The target is a DUF4180 domain-containing protein.

Target sequence: MRELGGVRVMVAAPEGEAVAGERQALDLLGDAYYREAAWVALPVERLGAEFFRLRSGVAGAVVQKFAQYRMGLAVVGDVAAHVAGSDALRDFVRESNRGLQLWFVADLPELAGRLAG

Starting binder sequence: SPPEIAEILKGMSPEEIEKELAGVESEEDQQGLIEMLKRVLERHGLSYTEDELEDGAHFLKYFLKKYKRYKAANQ

Co-folded model of the target and the binder:
Amino acid sequence: MRELGGVRVMVAAPEGEAVAGERQALDLLGDAYYREAAWVALPVERLGAEFFRLRSGVAGAVVQKFAQYRMGLAVVGDVAAHVAGSDALRDFVRESNRGLQLWFVADLPELAGRLAG
Amino acid sequence: SPPEIAEILKGMSPEEIEKELAGVESEEDQQGLIEMLKRVLERHGLSYTEDELEDGAHFLKYFLKKYKRYKAANQ
Repeated sequence: MRELGGVRVMVAAPEGEAVAGERQALDLLGDAYYREAAWVALPVERLGAEFFRLRSGVAGAVVQKFAQYRMGLAVVGDVAAHVAGSDALRDFVRESNRGLQLWFVADLPELAGRLAG
Repeated sequence: SPPEIAEILKGMSPEEIEKELAGVESEEDQQGLIEMLKRVLERHGLSYTEDELEDGAHFLKYFLKKYKRYKAANQ
């Protein structure tokens, strides 16, 4: 648990079960609520190729659960290789970063800056 | 609503968890956990859907950590 930009953030370990659907999203959400977090920072290493393949529905399923439970989600790390391979994903990342629910950030200092306003 | 259910479960004291667990045979007893959740939610006057119950049963393993820490600290 960390406080970034005045916000309680659960920083998930880069090691662990891949976040591949609703079940893994619920695991994170339950833990985040237990820890009284408002945001989950999820290292990109916890996401498989299916998350970044938008037609799989994996990203949609994960994001929808976080929205239902009013929990912010930050994907932390380098997504450049994924974005370079898909115009749809590039647009998704750009539009997500304009909102308040899902962010793609390079590192925790960037996340802290966004949370501080 | 989903956030309300999550907050109720988060707010349970170790004593409340222990009392409710008396009717559940194990953490792997999905039906028992769902029935426990129904009792807790109804006591708080909260309605629920089947999907919300399944989500809540999934959450209970994290909130059971309070119970495990409480038991360890009191031994």

All structures and binding changes described here are computational predictions, not laboratory observations.

The first step made the swaps I8A/Y62F/R69K. Binder Y62 lay against target D27, G30 and D31 and hydrogen-bonded to the D27 backbone, binder R69 hydrogen-bonded to target Y34, and I8 had no steady contact. Together the swaps were predicted to strongly disfavor binding and were dropped. The variant could not be placed confidently on the target, so no contacts were available to explain the loss.

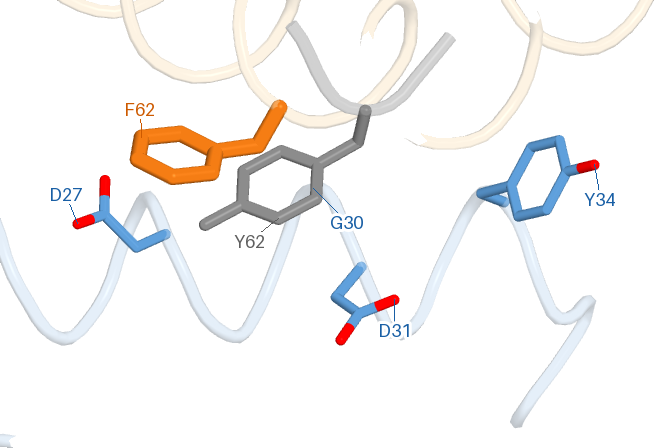
Y62F near target D27, G30, D31 and Y34, with the old side chain gray, the new one orange and target residues blue. In every panel, a dashed line is a polar contact in that particular model; the discussion ignores those that don't recur across predictions.

The next step tried A6K/K65N/R69W. Binder A6 sat against target Y33 and Y69, while binder K65 and R69 both met target Y34, the lysine close to the like charge of target R35. In this variant, the binder's predicted hold was far weaker, and the starting design stayed. No reliable pose emerged. A lysine may be too long for the alanine's place by the tyrosines, though the other swaps could also be responsible.

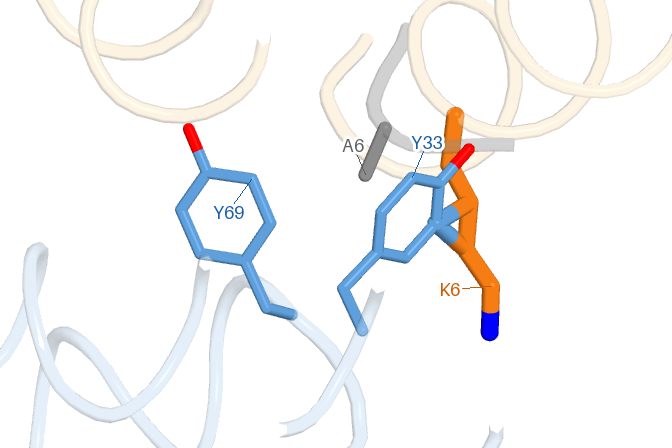
A6K beside target Y33 and Y69.

F59I/Y62V replaced two aromatic residues on binder helix 4. F59 had touched target L26, L29, G30 and Y69, and Y62 had covered target D27, G30 and D31. This variant was predicted to be a far stronger binder and became the running best. I59 kept all those partners but L29, V62 touched only G30, and binder K66 gained a salt bridge to target D31, while binder D55 lost its hydrogen bond to target Y69. Glycine leaves a helix surface flat, so smaller side chains facing target G30 may have let the helices settle together better.

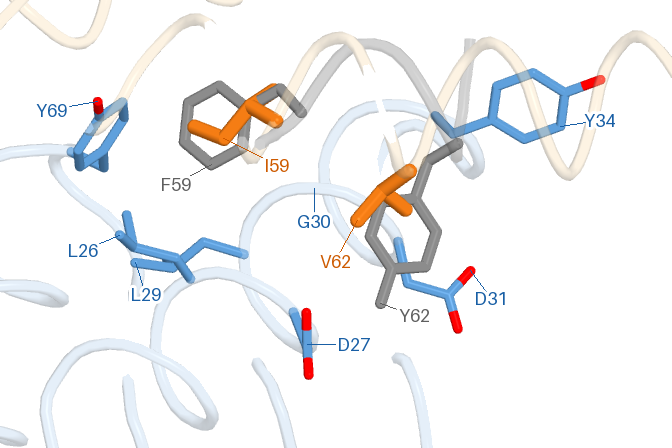
F59I/Y62V facing target L26, D27, L29, G30, D31 and Y69.

Then came K10R/G23L/A57V. Binder K10, on helix 1, touched target E36, whereas G23 and A57 had no steady partner on the target. With these swaps, predicted affinity climbed, and all three were carried forward. R10 kept E36, reached target Y34 and hydrogen-bonded to the backbone of target Y33, and binder H58 regained a hydrogen bond to the target R23 backbone. Arginine's longer reach and extra donors offer a plausible reason, although the other swaps may have helped through the binder's fold.

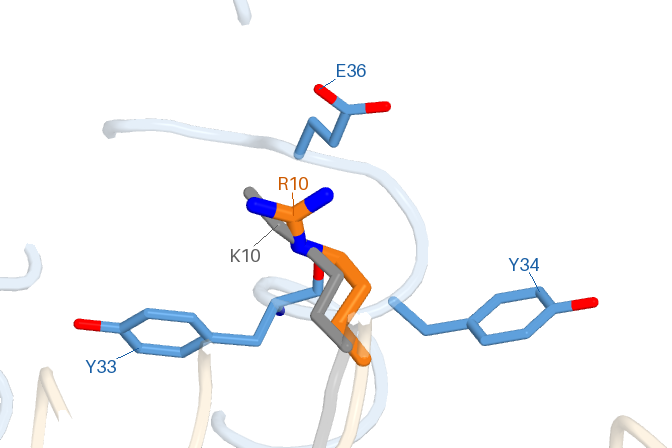
K10R with target Y33, Y34 and E36.

In P2L/A6G/D55Q, binder P2 had rested on target Q68 and Y69, and A6 on target Y33 and Y69. Binder D55 had touched target L26 and formed a salt bridge with target K65. These interface swaps were computed to disfavor binding heavily and were discarded. L2 kept only Y69, G6 merely grazed Y33, and Q55 hydrogen-bonded to target K65 and Y69. Neutral hydrogen bonds may have been poor compensation for a charge pair and the alanine's methyl group.

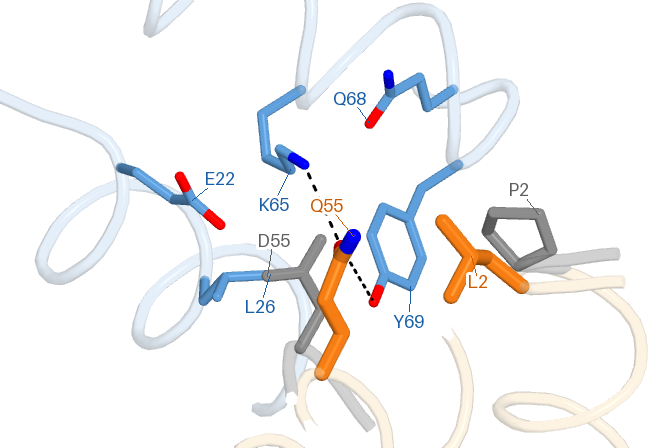
D55Q and P2L near target L26, K65, Q68 and Y69.

V40I/H58S/V62Q followed. Binder H58 lay against target R23, L26 and D27, with hydrogen bonds to D27 and the R23 backbone. V62 touched target G30, and V40 made no steady contact. The binder's modelled hold was weaker in this variant, which was set aside. S58 retained only L26, while Q62 added a hydrogen bond to target D27. Serine probably covered too little surface, and glutamine may have fitted less well over the glycine.

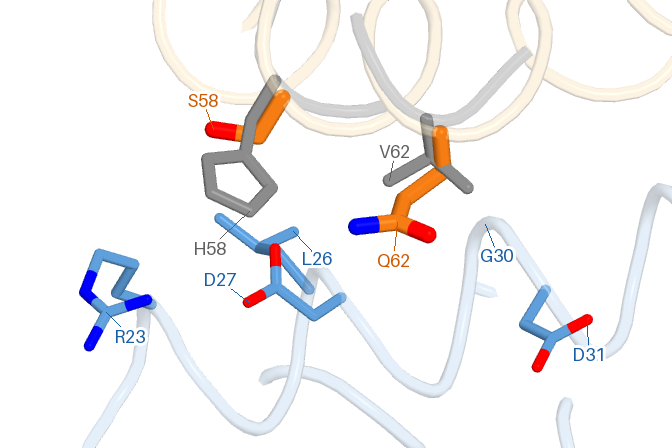
V62Q and H58S along target R23, L26, D27 and G30.

The step E54N/K66Q paired a binder position lacking steady contact with K66, which formed a salt bridge to target D31 and touched target Y34 near the positive R35. The variant was predicted to bind about as well as the running best and was not adopted. Q66 hydrogen-bonded to D31 and still touched Y34. Losing an attraction and a repulsion together may have evened out.

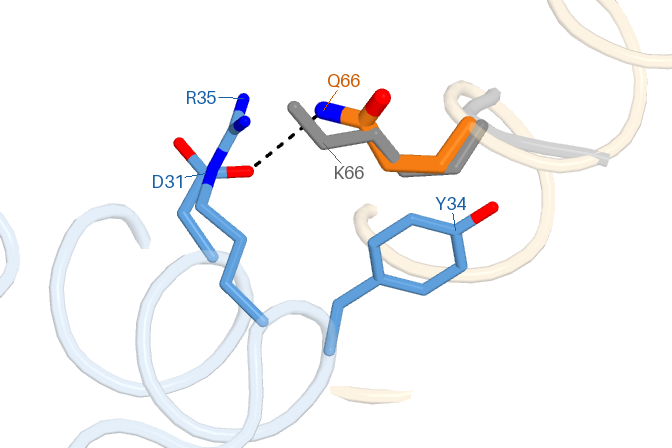
K66Q among target D31, Y34 and R35.

I59F/V62Y/F63L restored the original aromatics and trimmed their neighbor. Binder I59 had met target L26, L29, G30 and Y69, V62 had met G30, and F63 had met G30, Y33 and Y34. Predicted affinity fell steeply, so the running best stood. F59 kept the same partners and Y62 added target D31, but L63 had no lasting contact. Renewed bulk and the missing ring at 63 could both have contributed.

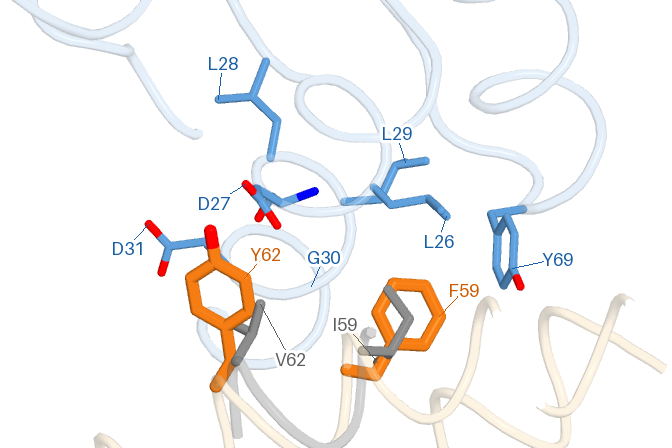
I59F/V62Y opposite target L26, L29, G30, D31 and Y69.

R10Y/D55E/H58I altered three polar contacts: binder R10 with the target Y33 backbone, D55 with target K65, and H58 with target R23 and D27. The combination was predicted to greatly disfavor binding and was rejected. Without a dependable model of the complex, the cause stayed open, and even the charge-preserving D55E could not be cleared.

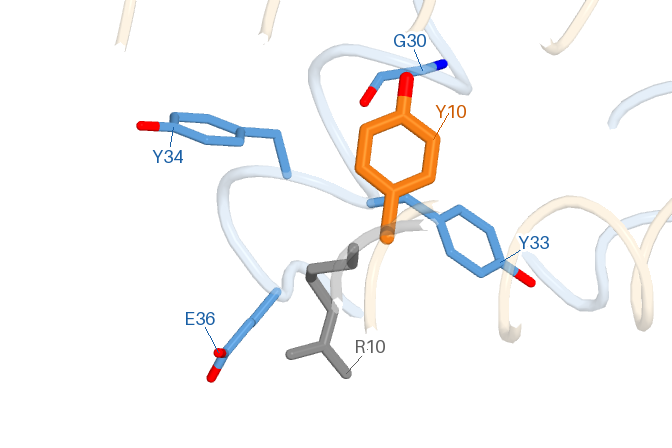
R10Y near target G30, Y33, Y34 and E36.

Next was P3K/D55A/V62I. Binder P3 leaned on target Y69 and R70, D55 paired with target K65, and V62 covered target G30. The binder's expected hold was much weaker, and the swaps were left behind. The pose was uncertain, but removing an acid and adding a lysine near two positive target residues may have been electrostatically costly.

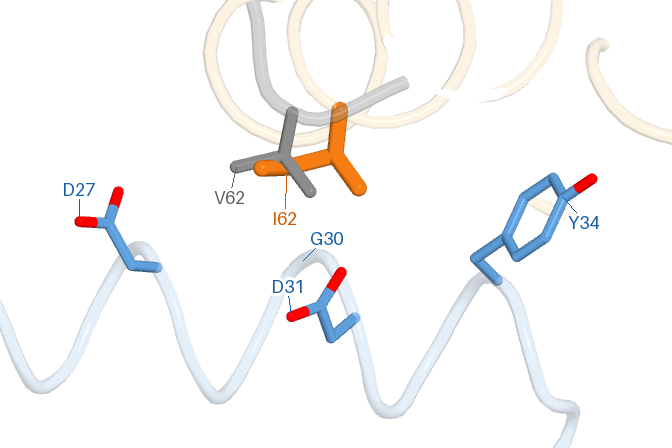
V62I with target D27, G30, D31 and Y34.

I8A/L9I/H58L combined two helix 1 positions lacking steady target contact with binder H58, which touched target R23, L26 and D27. This variant was modelled as a stronger binder than the running best and replaced it. L58 lay against R23 and L26, giving up D27 and both hydrogen bonds. Leucine may suit the nonpolar patch formed by a leucine and an arginine's stalk, since burying it costs less desolvation than burying histidine. Its effect was not isolated, however, and the similarly nonpolar isoleucine had fared badly in different company.

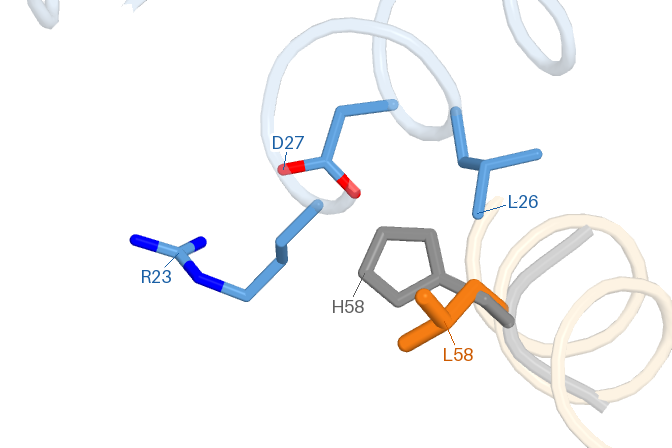
H58L against target R23, L26 and D27.

E25P/G32A changed a binder loop and helix 3, at positions without steady target contact. Predicted affinity was roughly preserved, and the running best stayed. Neither new residue engaged the target. Proline can stiffen a loop and alanine can steady a helix, but no binding benefit was apparent.

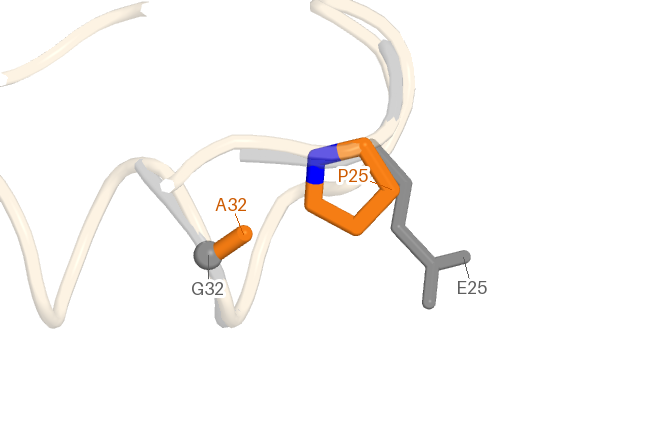
E25P/G32A, with no target residue near enough to draw.

In K19A/V62Y/K66Q, binder K19 had no regular contact, V62 sat on target G30, and K66 engaged target D31 and Y34. The swaps were predicted to disfavor binding and were not kept. Y62 spread over G30, D31 and Y34 and hydrogen-bonded to D31, while Q66 kept only Y34. Because K66Q had been tolerated earlier, the tyrosine was the likelier cause: more contacts need not mean a better fit.

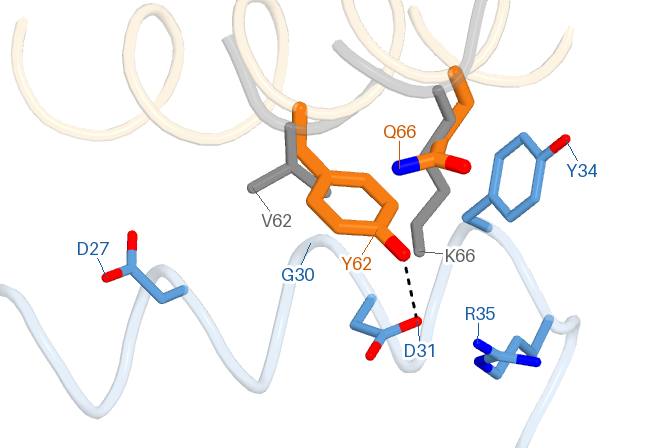
V62Y/K66Q by target G30, D31, Y34 and R35.

E28D/L46V shortened two binder loop residues, neither in steady touch with the target. The variant's computed binding was little different from that of the running best, which was retained. Both positions stayed out of the interface, and an added contact between binder R10 and target Y33 brought no evident gain.

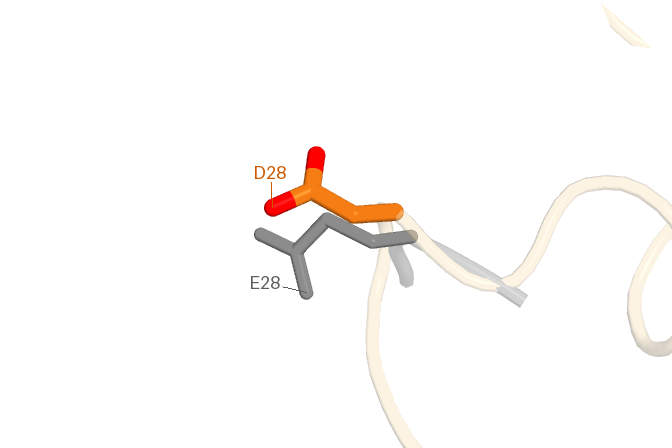
E28D, with no target residue within drawing range.

For E7L/L46V/K61R, only binder E7 had a steady partner, target Y33, as K61 no longer made its initial salt bridge to target D27. Modelled affinity held about level, and the swaps were passed over. L7 also touched Y33, and the others remained uninvolved, suggesting that this contact did not depend on charge.

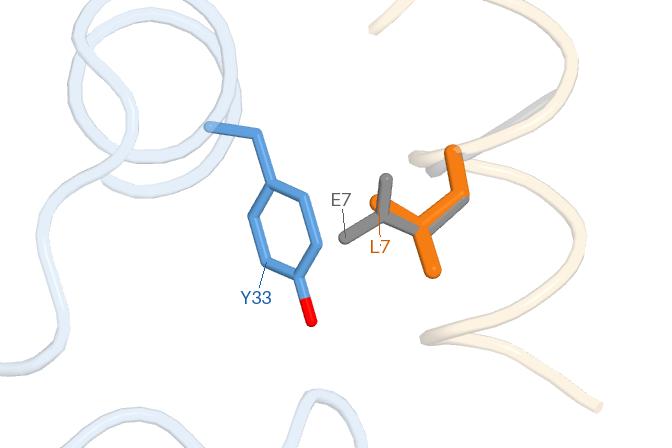
E7L next to target Y33.

The step R10L/D55Y/I59S involved both contacting helices. Binder R10 had engaged target Y33 and E36, I59 had touched target G30 and Y69, and D55 had paired with target K65, near the like-charged E22. These swaps were predicted to disfavor binding severely and were dropped. No trustworthy pose resulted. Removing a hydrogen bond donor, a charge pair and a hydrophobic contact at once was plausibly too much.

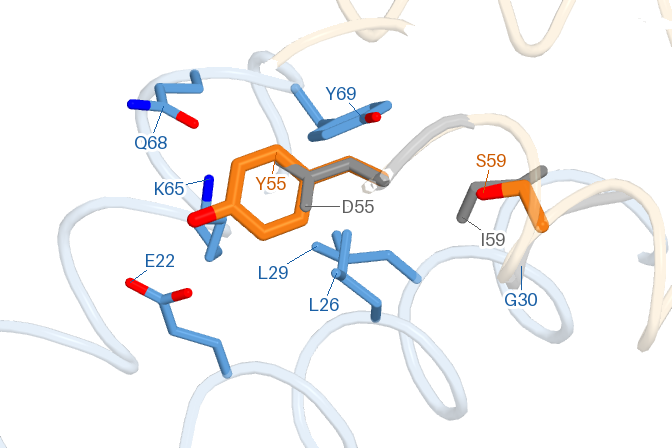
D55Y/I59S laid onto the earlier design's pose, near target E22, L26, G30, K65 and Y69.

A6F/E7Y/D55I replaced binder A6, against target Y33 and Y69, E7, against Y33, and D55, against target L26 and K65. The binder's predicted hold was far weaker, leaving the running best in place. The complex could not be modelled with confidence, so crowding at position 6 and loss of the salt bridge remained conjectures.

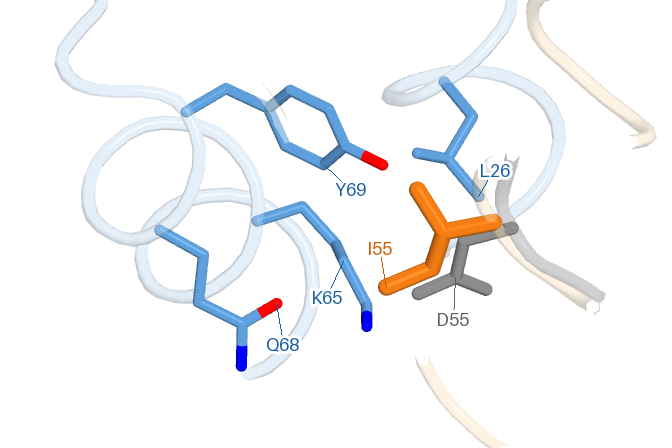
D55I overlaid on the earlier design's pose, with target L26, K65, Q68 and Y69.

E7L/K66Q revisited binder E7, on target Y33, and K66, on target D31 and Y34. The variant was predicted to bind much like the running best and was not taken up. L7 kept Y33, and Q66 kept Y34 while trading the D31 salt bridge for a hydrogen bond, again suggesting that neither charge was essential.

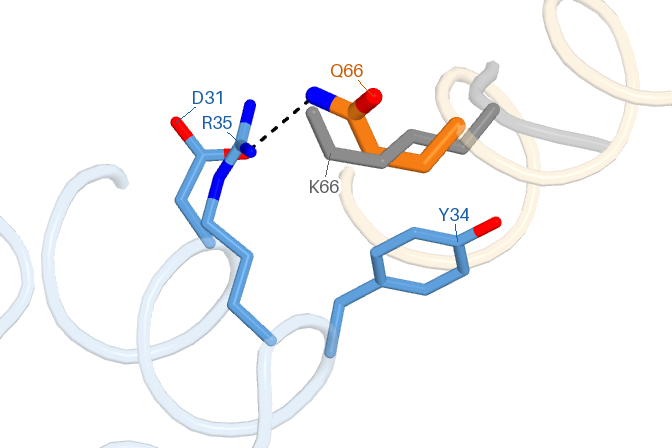
K66Q beside target D31, Y34 and R35.

The best design overall carried I8A/L9I/K10R/G23L/A57V/H58L/F59I/Y62V. It had a confidently modelled interface and was predicted to bind far better than the start.

Final sequence: SPPEIAEAIRGMSPEEIEKELALVESEEDQQGLIEMLKRVLERHGLSYTEDELEDGVLILKVFLKKYKRYKAANQ

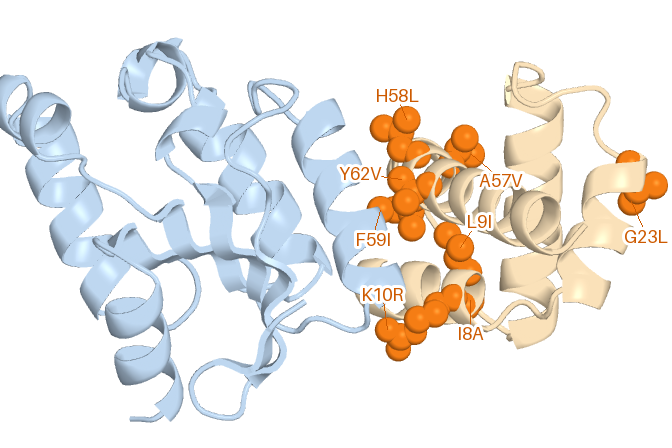
The whole final complex, with the target pale blue, the binder pale orange and side chains that differ from the start as orange spheres.

Against this target, the predictions favored compact hydrophobic side chains on binder helix 4: L58 on target R23 and L26, I59 on target G30 and Y69, and V62 over G30, with the aromatic F63 on target Y33 and Y34. Flanking them were binder D55, paired with target K65, and a lysine or glutamine at 66 for target D31. On helix 1, they favored P2 and P3 around target Y69, a small A6 against target Y33 and Y69, and R10 reaching the Y33 backbone. Binder position 7 accepted glutamate or leucine.

Because swaps always came in groups, the cautions are inferences. Every variant that replaced binder A6 or D55 was predicted to bind far worse, and every one that enlarged V62 lost ground. The predictions thus favored keeping that alanine and aspartate, retaining the ring at 63, and avoiding added bulk over target G30.